# Designing an antibody Fv against a STAS domain-containing protein

The target is a STAS domain-containing protein from Sphingomonadaceae.

Target sequence: MTSITLPERCDRAAAEALLPEMLAALGSGPLEIDARECRQIGQAMLQLLVSARQTGDGAVILPSDALSEAAALTGLADELFSGVLA

Starting heavy (HC) and light (LC) chains, each numbered sequentially: VH: QVQLQQSGPRLVRPSQTLSLTCAISGDSITNRRIFWSWIRQSPSRGLEWLGRTQFSKEWDNDYAVSVKSRITVNPDTSRNQFTLQLNSVTPEDTALYYCARLVVVVAGDDDDFDYWGQGTLVTVSS VL: QSALTQPASVSGSPGQSITISCTGTSSDVGYGYYVSWYQQHPDKAPKVLLYEVSRRPSGVSSRFSGSKSGNTASLTISGLQAEDQADYHCSSIARGFTWVFGGGTKLTVL

Here is the predicted structure of the unmutated complex.
């Protein structure tokens, strides 16, 4: 089982650093993405998380207040937090 | 459709090893989205998740802290089944044991949710 | 070491609504949307009733609904019927894809 912990500051640099790890985890079953320490999140990380939900075996995201608020403001809450694959 | 069929002895002596088998039909044990689990039920503790095996790049196992030192869950791909092995049992291990197909990420198919075996009552007594 | 707390029993009359609570921690019920409810009739295996807090599998009546606030999830059964008399269990995932179950609630339909 693959588990990835997001940093406190989830800006573009954090997303770029995370992408190789997510690609390496493809085909390993559902990912656990622990975002509970995230206090700031930018668009690049939001899109990376949406991609993780939509590809491979899917992902389970453990949100922070910051991520939940950003998801609500951008209309991505269903895409990020539903366990159902399209 | 998906069915889990349990087998194994119903009486085990204290200090012995409890072994149960769960045979899977309607799905593959290598389905990467599934956590093949053992759960037990007793009047004093209710439902208690014991552990699971999950197919990823390799078999990934995890267990409840309460039994971690005594438990093994083993997949068998050739027979499409998985086993519970619980060592050094005591009368407190007397329970109704279930295997279960537990799902976290549900595919867009309405049938792709949790399924449970029929249950095996195991008594640990001298 | 039972991780999730449910009332031991609840009761209601036909046609009424009842609610069963399931309280855990920020490490399970409180940290995601991955709470399930199971219905168990006597001598039967548990059957999934709700998943992802409030979603119903095909064939489950809309009388069953779920919600979550903080560390507590709730199952509500409206229009109570005699066949609803059963045991109800909640579960949550926890870190690393492990599971925690509630102690169960016996529903009696009077």
């Amino acid at each position: 089982m693959t588990s990835i912990t997001l940093p406190e500051r989830c800006d573009r640099a954090a997303a770029e650093a995370l992408l190789p790890e997510m690609l390496a985890a493809l085909g390993s079953g559902p990912l656990e993405i622990d975002a509970r320490e995230c206090r700031q999140i930018g668009q690049a990380m939001l899109q990376l998380l949406v991609s993780a939900r939509q590809t491979g075996d899917g992902a389970v995201i453990l949100p922070s207040d910051a991520l939940s608020e950003a998801a609500a403001l951008t209309g991505l809450a269903d895409e990020l937090f539903s366990g159902v694959l399209a | 459709q998906v069915q889990l069929q349990q087998s194994g002895p119903r009486l085990v002596r204290p200090s012995q090893t409890l072994s149960l088998t769960c045979a899977i039909s309607g799905d593959s044990i290598t389905n990467r989205r599934i956590f093949w689990s053992w759960i037990r039920q007793s009047p004093s503790r209710g439902l208690e998740w014991l552990g699971r095996t999950q197919f990823s790049k390799e078999w990934d196992n995890d267990y409840a802290v309460s039994v971690k030192s005594r438990i093994t869950v083993n997949p068998d791909t050739s027979r499409n089944q998985f086993t519970l092995q619980l060592n050094s049992v005591t009368p407190e291990d007397t329970a109704l044991y279930y295997c279960a197909r537990l799902v976290v990420v549900v595919a867009g198919d309405d049938d792709d949710f949790d399924y449970w075996g029929q249950g095996t009552l195991v008594t640990v007594s001298s | 070491q039972s991780a999730l707390t449910q009332p031991a029993s609840v009761s209601g009359s036909p046609g009424q609504s009842i609610t069963i609570s399931c309280t855990g921690t920020s490490s399970d019920v409180g940290y995601g949307y991955y709470v399930s409810w199971y219905q168990q009739h006597p001598d039967k295996a548990p059957k999934v009733l709700l998943y992802e807090v409030s979603r119903r599998p095909s064939g489950v009546s809309s009388r069953f609904s779920g919600s979550k606030s903080g560390n507590t999830a709730s199952l509500t059964i409206s229009g109570l019927q005699a066949e609803d008399q059963a045991d109800y269990h909640c579960s949550s995932i926890a870190r690393g894809f492990t599971w925690v179950f509630g102690g169960g609630t016996k529903l009696t339909v009077l």

Every structure here is predicted, and every binding outcome is computed from those structures rather than measured.

## The CDR3 loops and HC CDR2

How do HC Arg52Leu and LC Phe97Leu together affect the favourability of binding? It is predicted to fall below that of the starting design, which is the template until a variant improves on it. In the template, HC Arg52 in CDR2 has no stable target contact, while LC Phe97 in CDR3 rests against target Met1, Pro30, Glu32 and Val60. Leucine may cover that patch less well, but the variant cannot be placed reliably, and either mutation could be responsible.

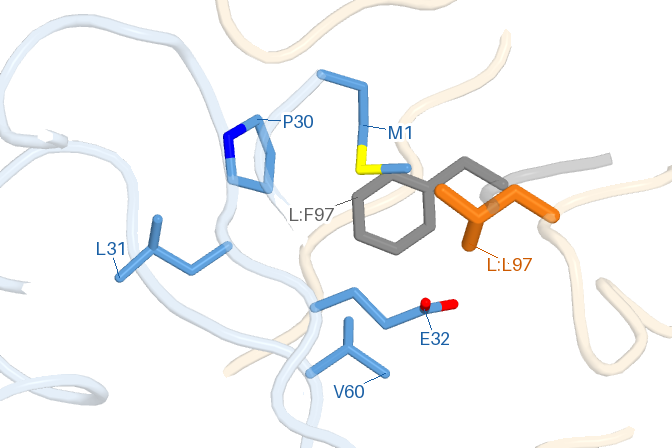
LC Phe97Leu is overlaid on the template's pose near target Met1, Pro30 and Val60, with the old side chain gray, the new one orange and target residues blue. In every panel, a dashed line is a polar contact in that particular model; a bond that most other predictions lack is treated as absent in the text.

Does HC Val104Ser with HC Val106Leu improve binding? No, a large regression is predicted. In the template's CDR3, HC Val104 touches target Val60, and HC Val106 forms backbone hydrogen bonds with target Gly83 and Leu85. The new pose is uncertain, but serine may sacrifice nonpolar packing, and losing valine's β-branching may loosen the backbone pairing.

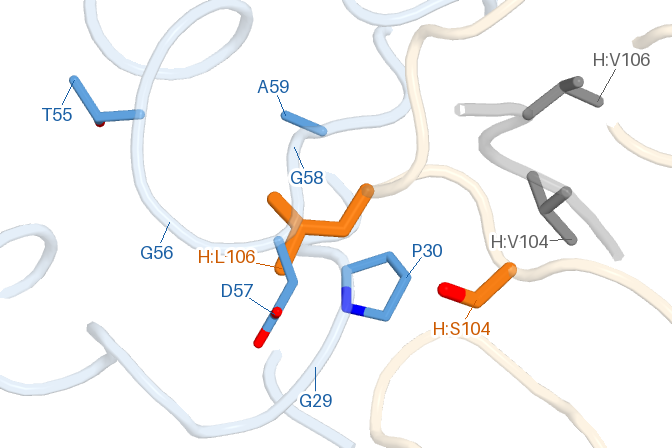
HC Val104Ser and Val106Leu are overlaid on the template's pose near target Pro30, Asp57 and Ala59.

Which way does binding move with HC Val104Ile and LC Gly96Phe? Sharply downward, in the model. HC Val104 originally meets target Val60, and LC Gly96 in CDR3 grazes target Met1 and Glu32. Both mutations add bulk, so crowding is plausible, though no dependable structure confirms it.

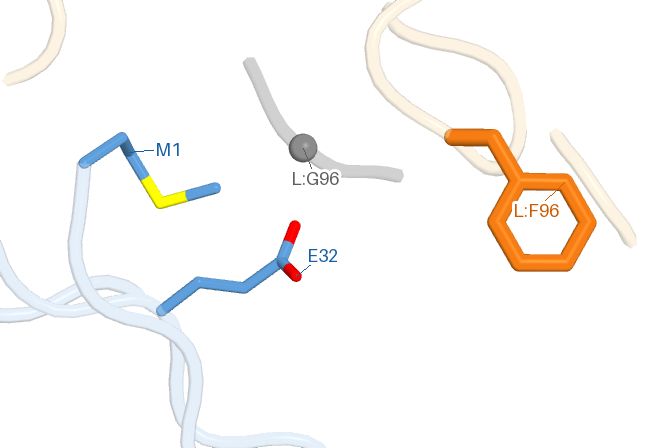
LC Gly96Phe is overlaid on the template's pose beside target Met1 and Glu32.

If only improved binders are kept, does HC Asp60Ile with LC Arg95His qualify? It does not; predicted binding drops steeply. HC Asp60 in CDR2 only brushes target Met1, whereas LC Arg95 in CDR3 forms a salt bridge with target Asp34, close to the like-charged target Arg36. A shorter, mostly neutral histidine would probably lose that bridge, but the pose is unresolved and the isoleucine may also contribute.

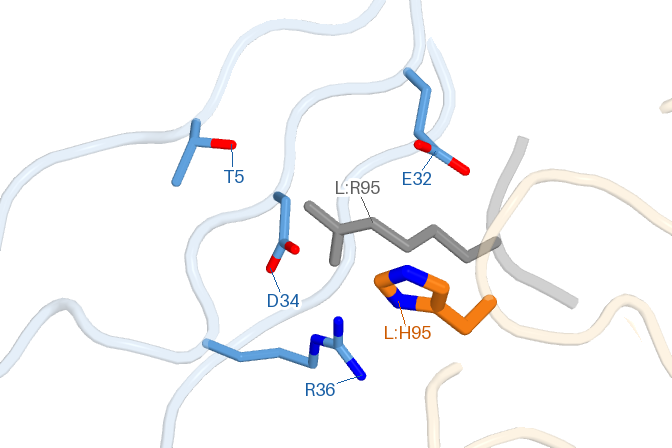
LC Arg95His is overlaid on the template's pose near target Glu32, Asp34 and Arg36.

## The CDR2 loops and their neighbours

Does LC Glu52Arg weaken or strengthen the association? It is predicted to weaken it greatly. This CDR2 glutamate lies against target Ser82 and Gly83, hydrogen bonding to the serine and to the glycine's backbone. Although the variant has no trustworthy pose, a long, positive hydrogen-bond donor seems ill suited to a site that holds an acceptor.

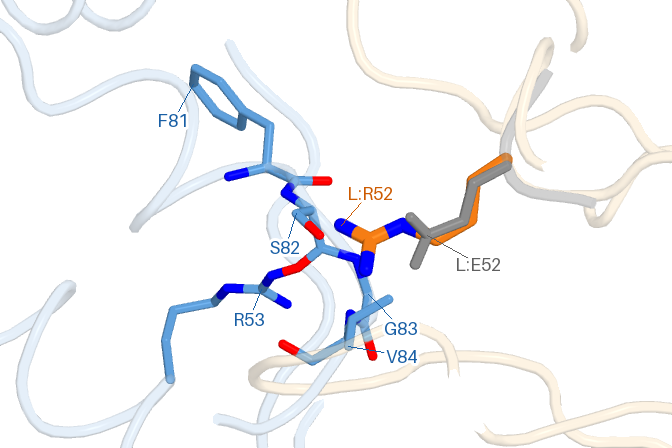
LC Glu52Arg is overlaid on the template's pose near target Arg53, Ser82 and Gly83.

What does HC Ser56His do to the favourability of binding? The computed favourability falls a long way. The small CDR2 serine sits against Ser28 in a target loop. An imidazole ring may not fit there, though the model cannot say where it ends up.

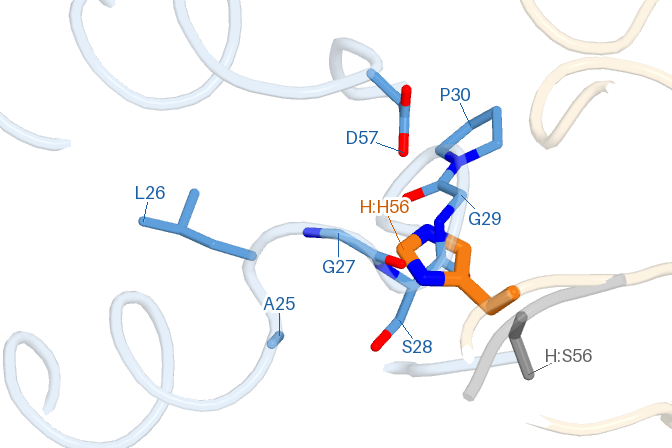
HC Ser56His is overlaid on the template's pose beside target Gly27, Ser28 and Gly29.

Is HC Asp60Glu an improvement? No; predicted binding is about the same, so the template keeps aspartate. Where aspartate skims target Met1, the longer glutamate hydrogen bonds to its backbone. The charge is preserved, and a bond to a potentially mobile chain end may be worth little.

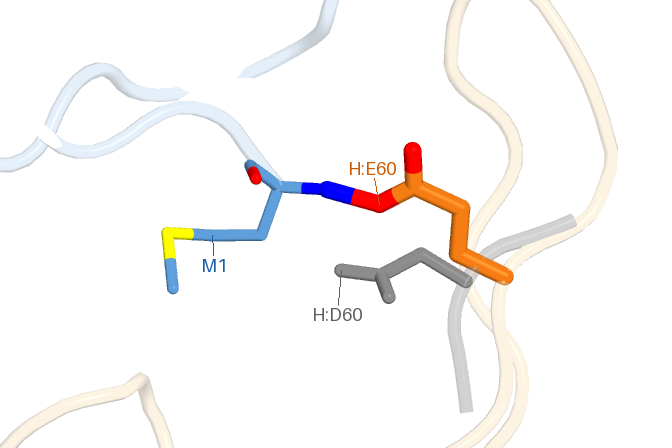
HC Asp60Glu is shown beside target Met1.

In which direction do HC Ser56Lys and HC Val104Pro take binding? Downward, by prediction. The original residues touch target Ser28 and Val60, respectively, and their replacements' contacts are uncertain. Lysine is much longer than serine, while proline restricts the CDR3 backbone and removes an amide hydrogen, so either could disturb the fit.

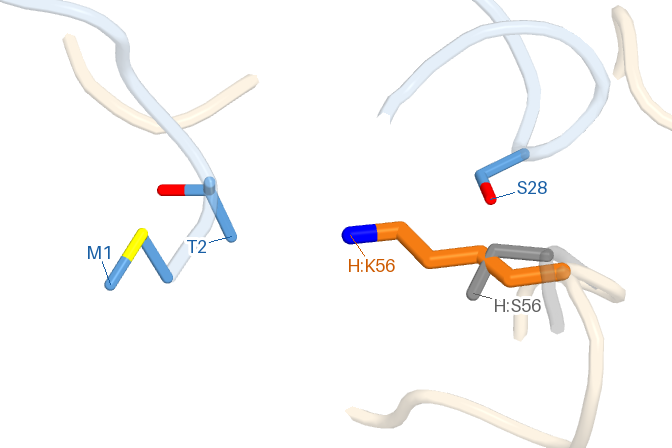
HC Ser56Lys is shown with target Met1, Thr2 and Ser28.

## Contacts with the target's loops and termini

Does HC Arg32Ile with LC Glu52Arg earn a place among improved binders? No; modelled binding is far weaker. HC Arg32 in CDR1 forms a salt bridge with target Asp57 and a hydrogen bond to the backbone of target Gly27, which an isoleucine side chain cannot do. No clear pose emerges, however, and LC Glu52Arg is very damaging alone, so the isoleucine's own cost is unknown.

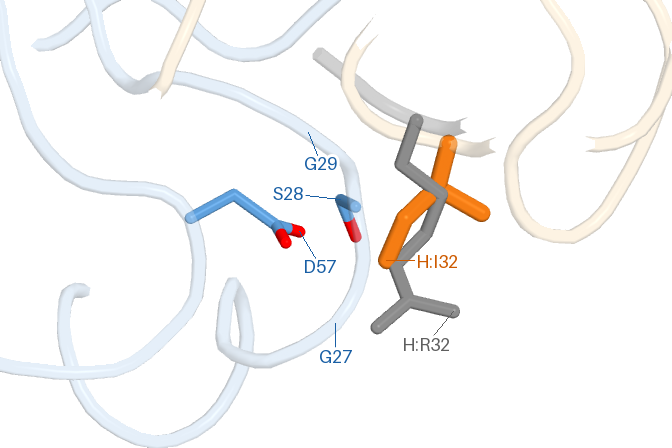
HC Arg32Ile is overlaid on the template's pose near target Gly27 and Asp57.

Do HC Asp60Trp and HC Val106Ser tighten or loosen the association? They are expected to loosen it considerably. Tryptophan puts a large ring where aspartate just reaches target Met1. Serine can still make the backbone bonds of HC Val106 to target Gly83 and Leu85, but may hold an extended shape less well. Without a reliable pose, both explanations are tentative.

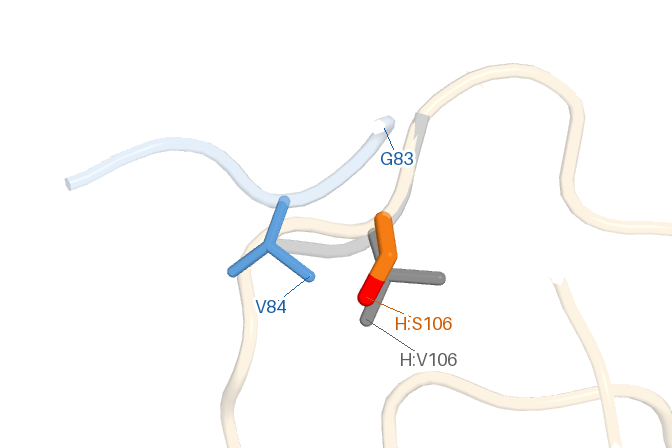
HC Val106Ser is overlaid on the template's pose beside target Gly83 and Val84.

How favourable is binding with LC Glu52Arg and LC Phe97Ile? Much less favourable than the template's, the model predicts. The pair removes both the carboxylate facing target Ser82 and Gly83 and the ring against target Pro30 and Val60. The new contacts are unclear, and the charge reversal could account for the decline by itself.

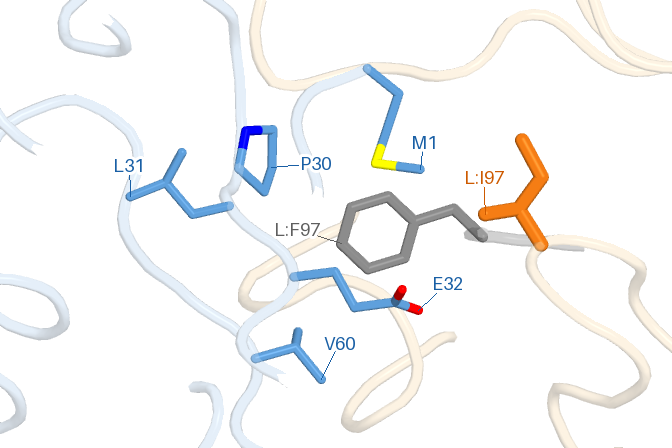
LC Phe97Ile is overlaid on the template's pose near target Pro30, Glu32 and Val60.

Does HC Arg33Tyr with HC Asp60Tyr make a better binder? No, the prediction is a severe regression. HC Arg33 in CDR1 lies against target Asp57, and HC Asp60 lightly touches target Met1. Losing a positive charge beside the target's aspartate may hurt, as may the bulk of either ring, but the variant's placement is too doubtful to tell.

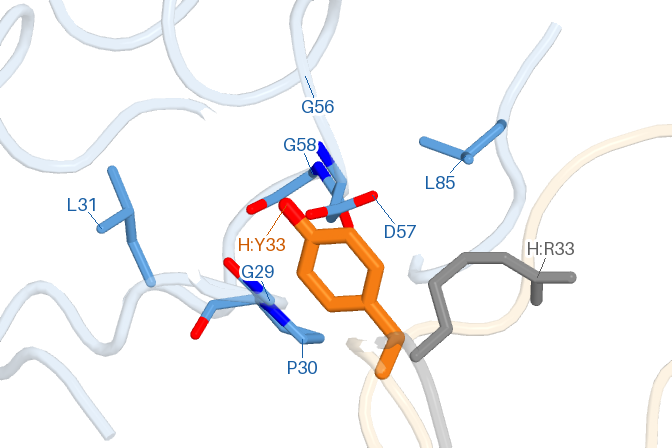
HC Arg33Tyr is overlaid on the template's pose near target Pro30, Asp57 and Leu85.

Where does binding go with HC Leu102Phe and HC Asp111Asn? It is computed to go down. Neither CDR3 position has a persistent target contact in the template. Afterwards HC Phe102 still has none, and HC Asn111 merely grazes target Arg53, so the contacts do not explain the loss.

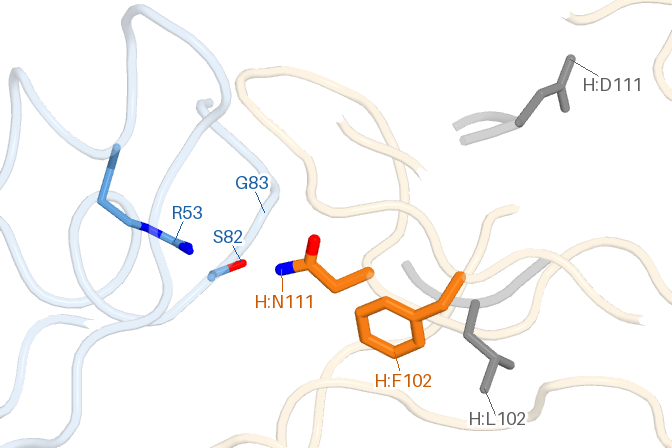
HC Leu102Phe and Asp111Asn are shown near target Arg53, Ser82 and Gly83, with the template overlaid on the variant's pose.

Would HC Arg32Gln with LC Arg55Ile pass a selection for stronger binding? It would not; predicted binding falls sharply. Glutamine cannot reproduce the salt bridge from HC Arg32 to target Asp57, and isoleucine cannot reproduce the hydrogen bond from LC Arg55, in CDR2, to target Ser82. Either loss may matter, and the model settles on no alternative arrangement.

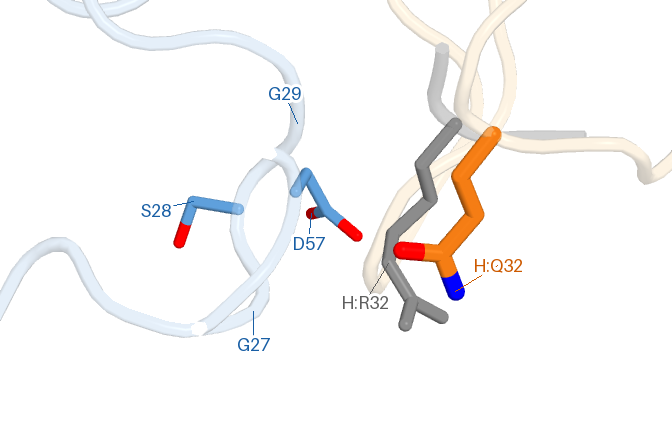
HC Arg32Gln is shown with target Gly27, Ser28 and Asp57.

## The patch around target Met1

Does HC Asp60Tyr alone strengthen or weaken the association? It weakens the modelled association. Tyrosine's contacts are uncertain, but since glutamate is tolerated here, the site beside target Met1 may prefer an acid to a bulky ring. The decline is smaller than when HC Arg33Tyr accompanies it, suggesting that mutation has a cost of its own.

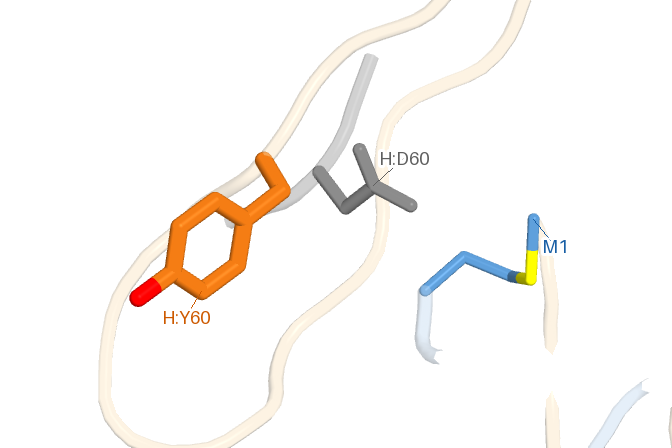
HC Asp60Tyr is overlaid on the template's pose beside target Met1.

How does LC Phe97Tyr change the favourability of binding? It lowers the predicted favourability greatly. Phenylalanine nestles among target Met1, Pro30, Glu32 and Val60, and tyrosine adds only a hydroxyl. No firm pose is available, but this largely nonpolar patch may lack room or a hydrogen-bond partner for that group.

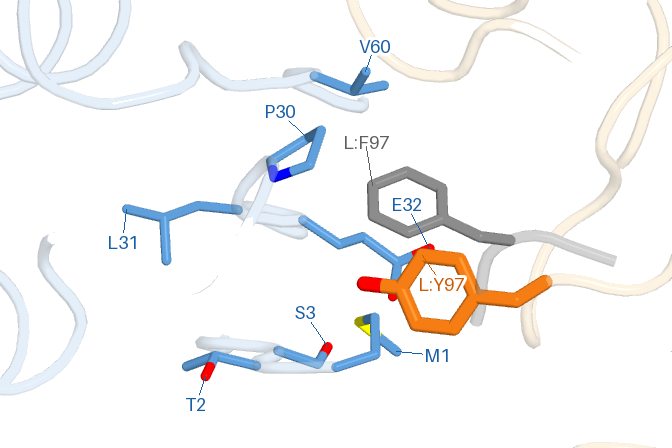
LC Phe97Tyr is overlaid on the template's pose among target Met1, Pro30, Glu32 and Val60.

## HC CDR3 and LC CDR1

Do HC Ala107Arg and LC Gly32Asn improve binding? Yes, an improvement is predicted, and both enter the template. HC Ala107 in CDR3 only skims target Leu85, whereas arginine hydrogen bonds to the backbone of target Gly56. LC Gly32 in CDR1 has no lasting contact, whereas asparagine rests on target Leu62. Elsewhere, HC Gln54 and Ser56 gain hydrogen bonds to the backbone of target Ser28. The benefit may come from a wider adjustment of the interface, and neither mutation can be credited alone.

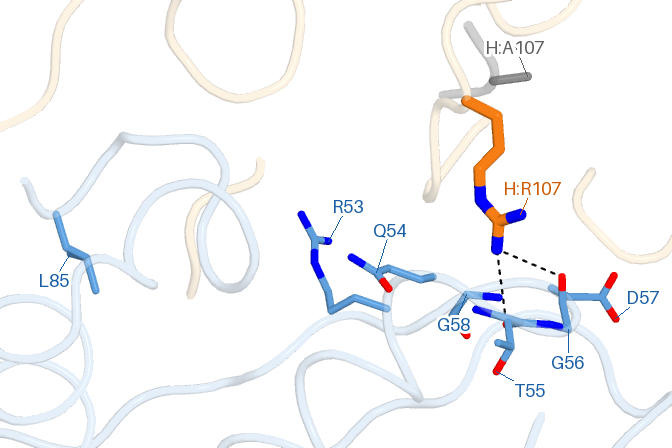
HC Ala107Arg is shown with target Arg53, Gly56 and Leu85.

Which way does binding move when this template receives HC Arg107Leu? Upward, according to the prediction, so leucine is carried forward. The bond to target Gly56 disappears, and leucine has no consistent target contact. However, HC Val104 gains a backbone hydrogen bond with target Leu85, HC Val106 settles against target Gly83, and HC Gln54 against target Met1. HC Val105 loses its packing with target Pro30 and Gly58, as does LC Tyr31 with target Leu62. Leucine probably helps indirectly, perhaps by letting CDR3 align better with the target's C-terminal tail.

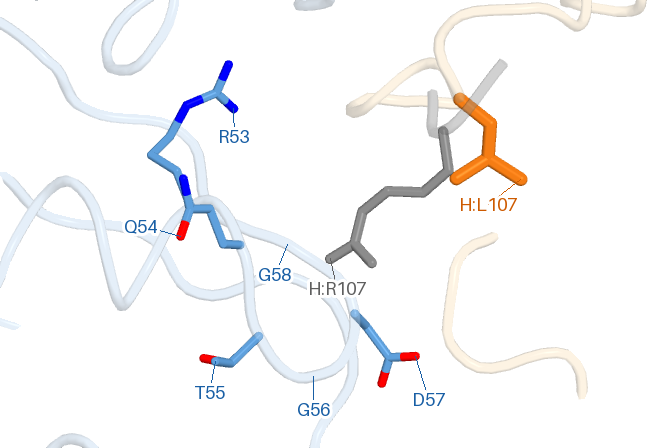
HC Arg107Leu is shown with target Arg53, Gly56 and Asp57.

## The whole interface

The best design carries HC Ala107Leu and LC Gly32Asn relative to the start, and is predicted to bind far better.

Final sequence: VH: QVQLQQSGPRLVRPSQTLSLTCAISGDSITNRRIFWSWIRQSPSRGLEWLGRTQFSKEWDNDYAVSVKSRITVNPDTSRNQFTLQLNSVTPEDTALYYCARLVVVVLGDDDDFDYWGQGTLVTVSS VL: QSALTQPASVSGSPGQSITISCTGTSSDVGYNYYVSWYQQHPDKAPKVLLYEVSRRPSGVSSRFSGSKSGNTASLTISGLQAEDQADYHCSSIARGFTWVFGGGTKLTVL

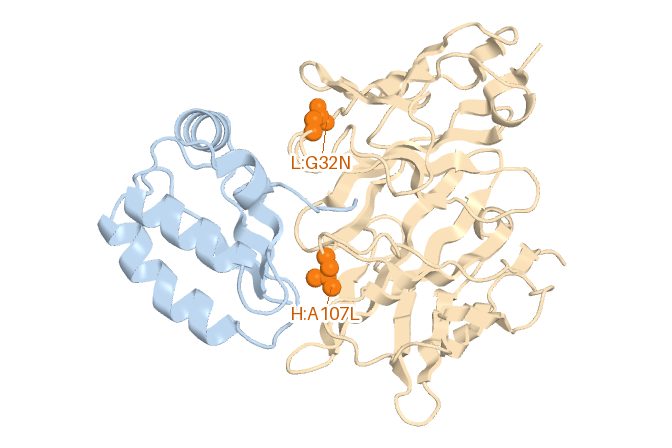
The final complex is shown with the target pale blue, the binder pale orange, and the side chains of HC Leu107 and LC Asn32 as orange spheres.

The predictions favour a binder that encloses the target's C-terminal tail. In the confidently modelled final complex, HC Val104 and Val106 pair backbone to backbone with target Leu85 and Gly83, respectively. HC Val103, HC Phe113, LC Val48 and LC Tyr51 surround target Leu85, while LC Ser36, Tyr38 and Ser91 hydrogen bond to the backbone of target Ala86. Valine is the best-supported choice at HC 104 and 106, although its replacements appear only in paired mutations.

Around that core, the models favour glutamate at LC 52 for target Ser82 and Gly83, phenylalanine at LC 97 for target Pro30 and Val60, a small serine at HC 56, and either acid at HC 60. Arginines at HC 32 and 33 appear to suit target Asp57. The case for LC Arg95 is less certain, since its salt bridge is absent from the final complex. With LC Asn32 present, leucine is preferred to arginine at HC 107, even though arginine makes the direct hydrogen bond.

The changes that the predictions most clearly advise against are arginine at LC 52, a ring at HC 56 or HC 60, and an added hydroxyl on LC Phe97.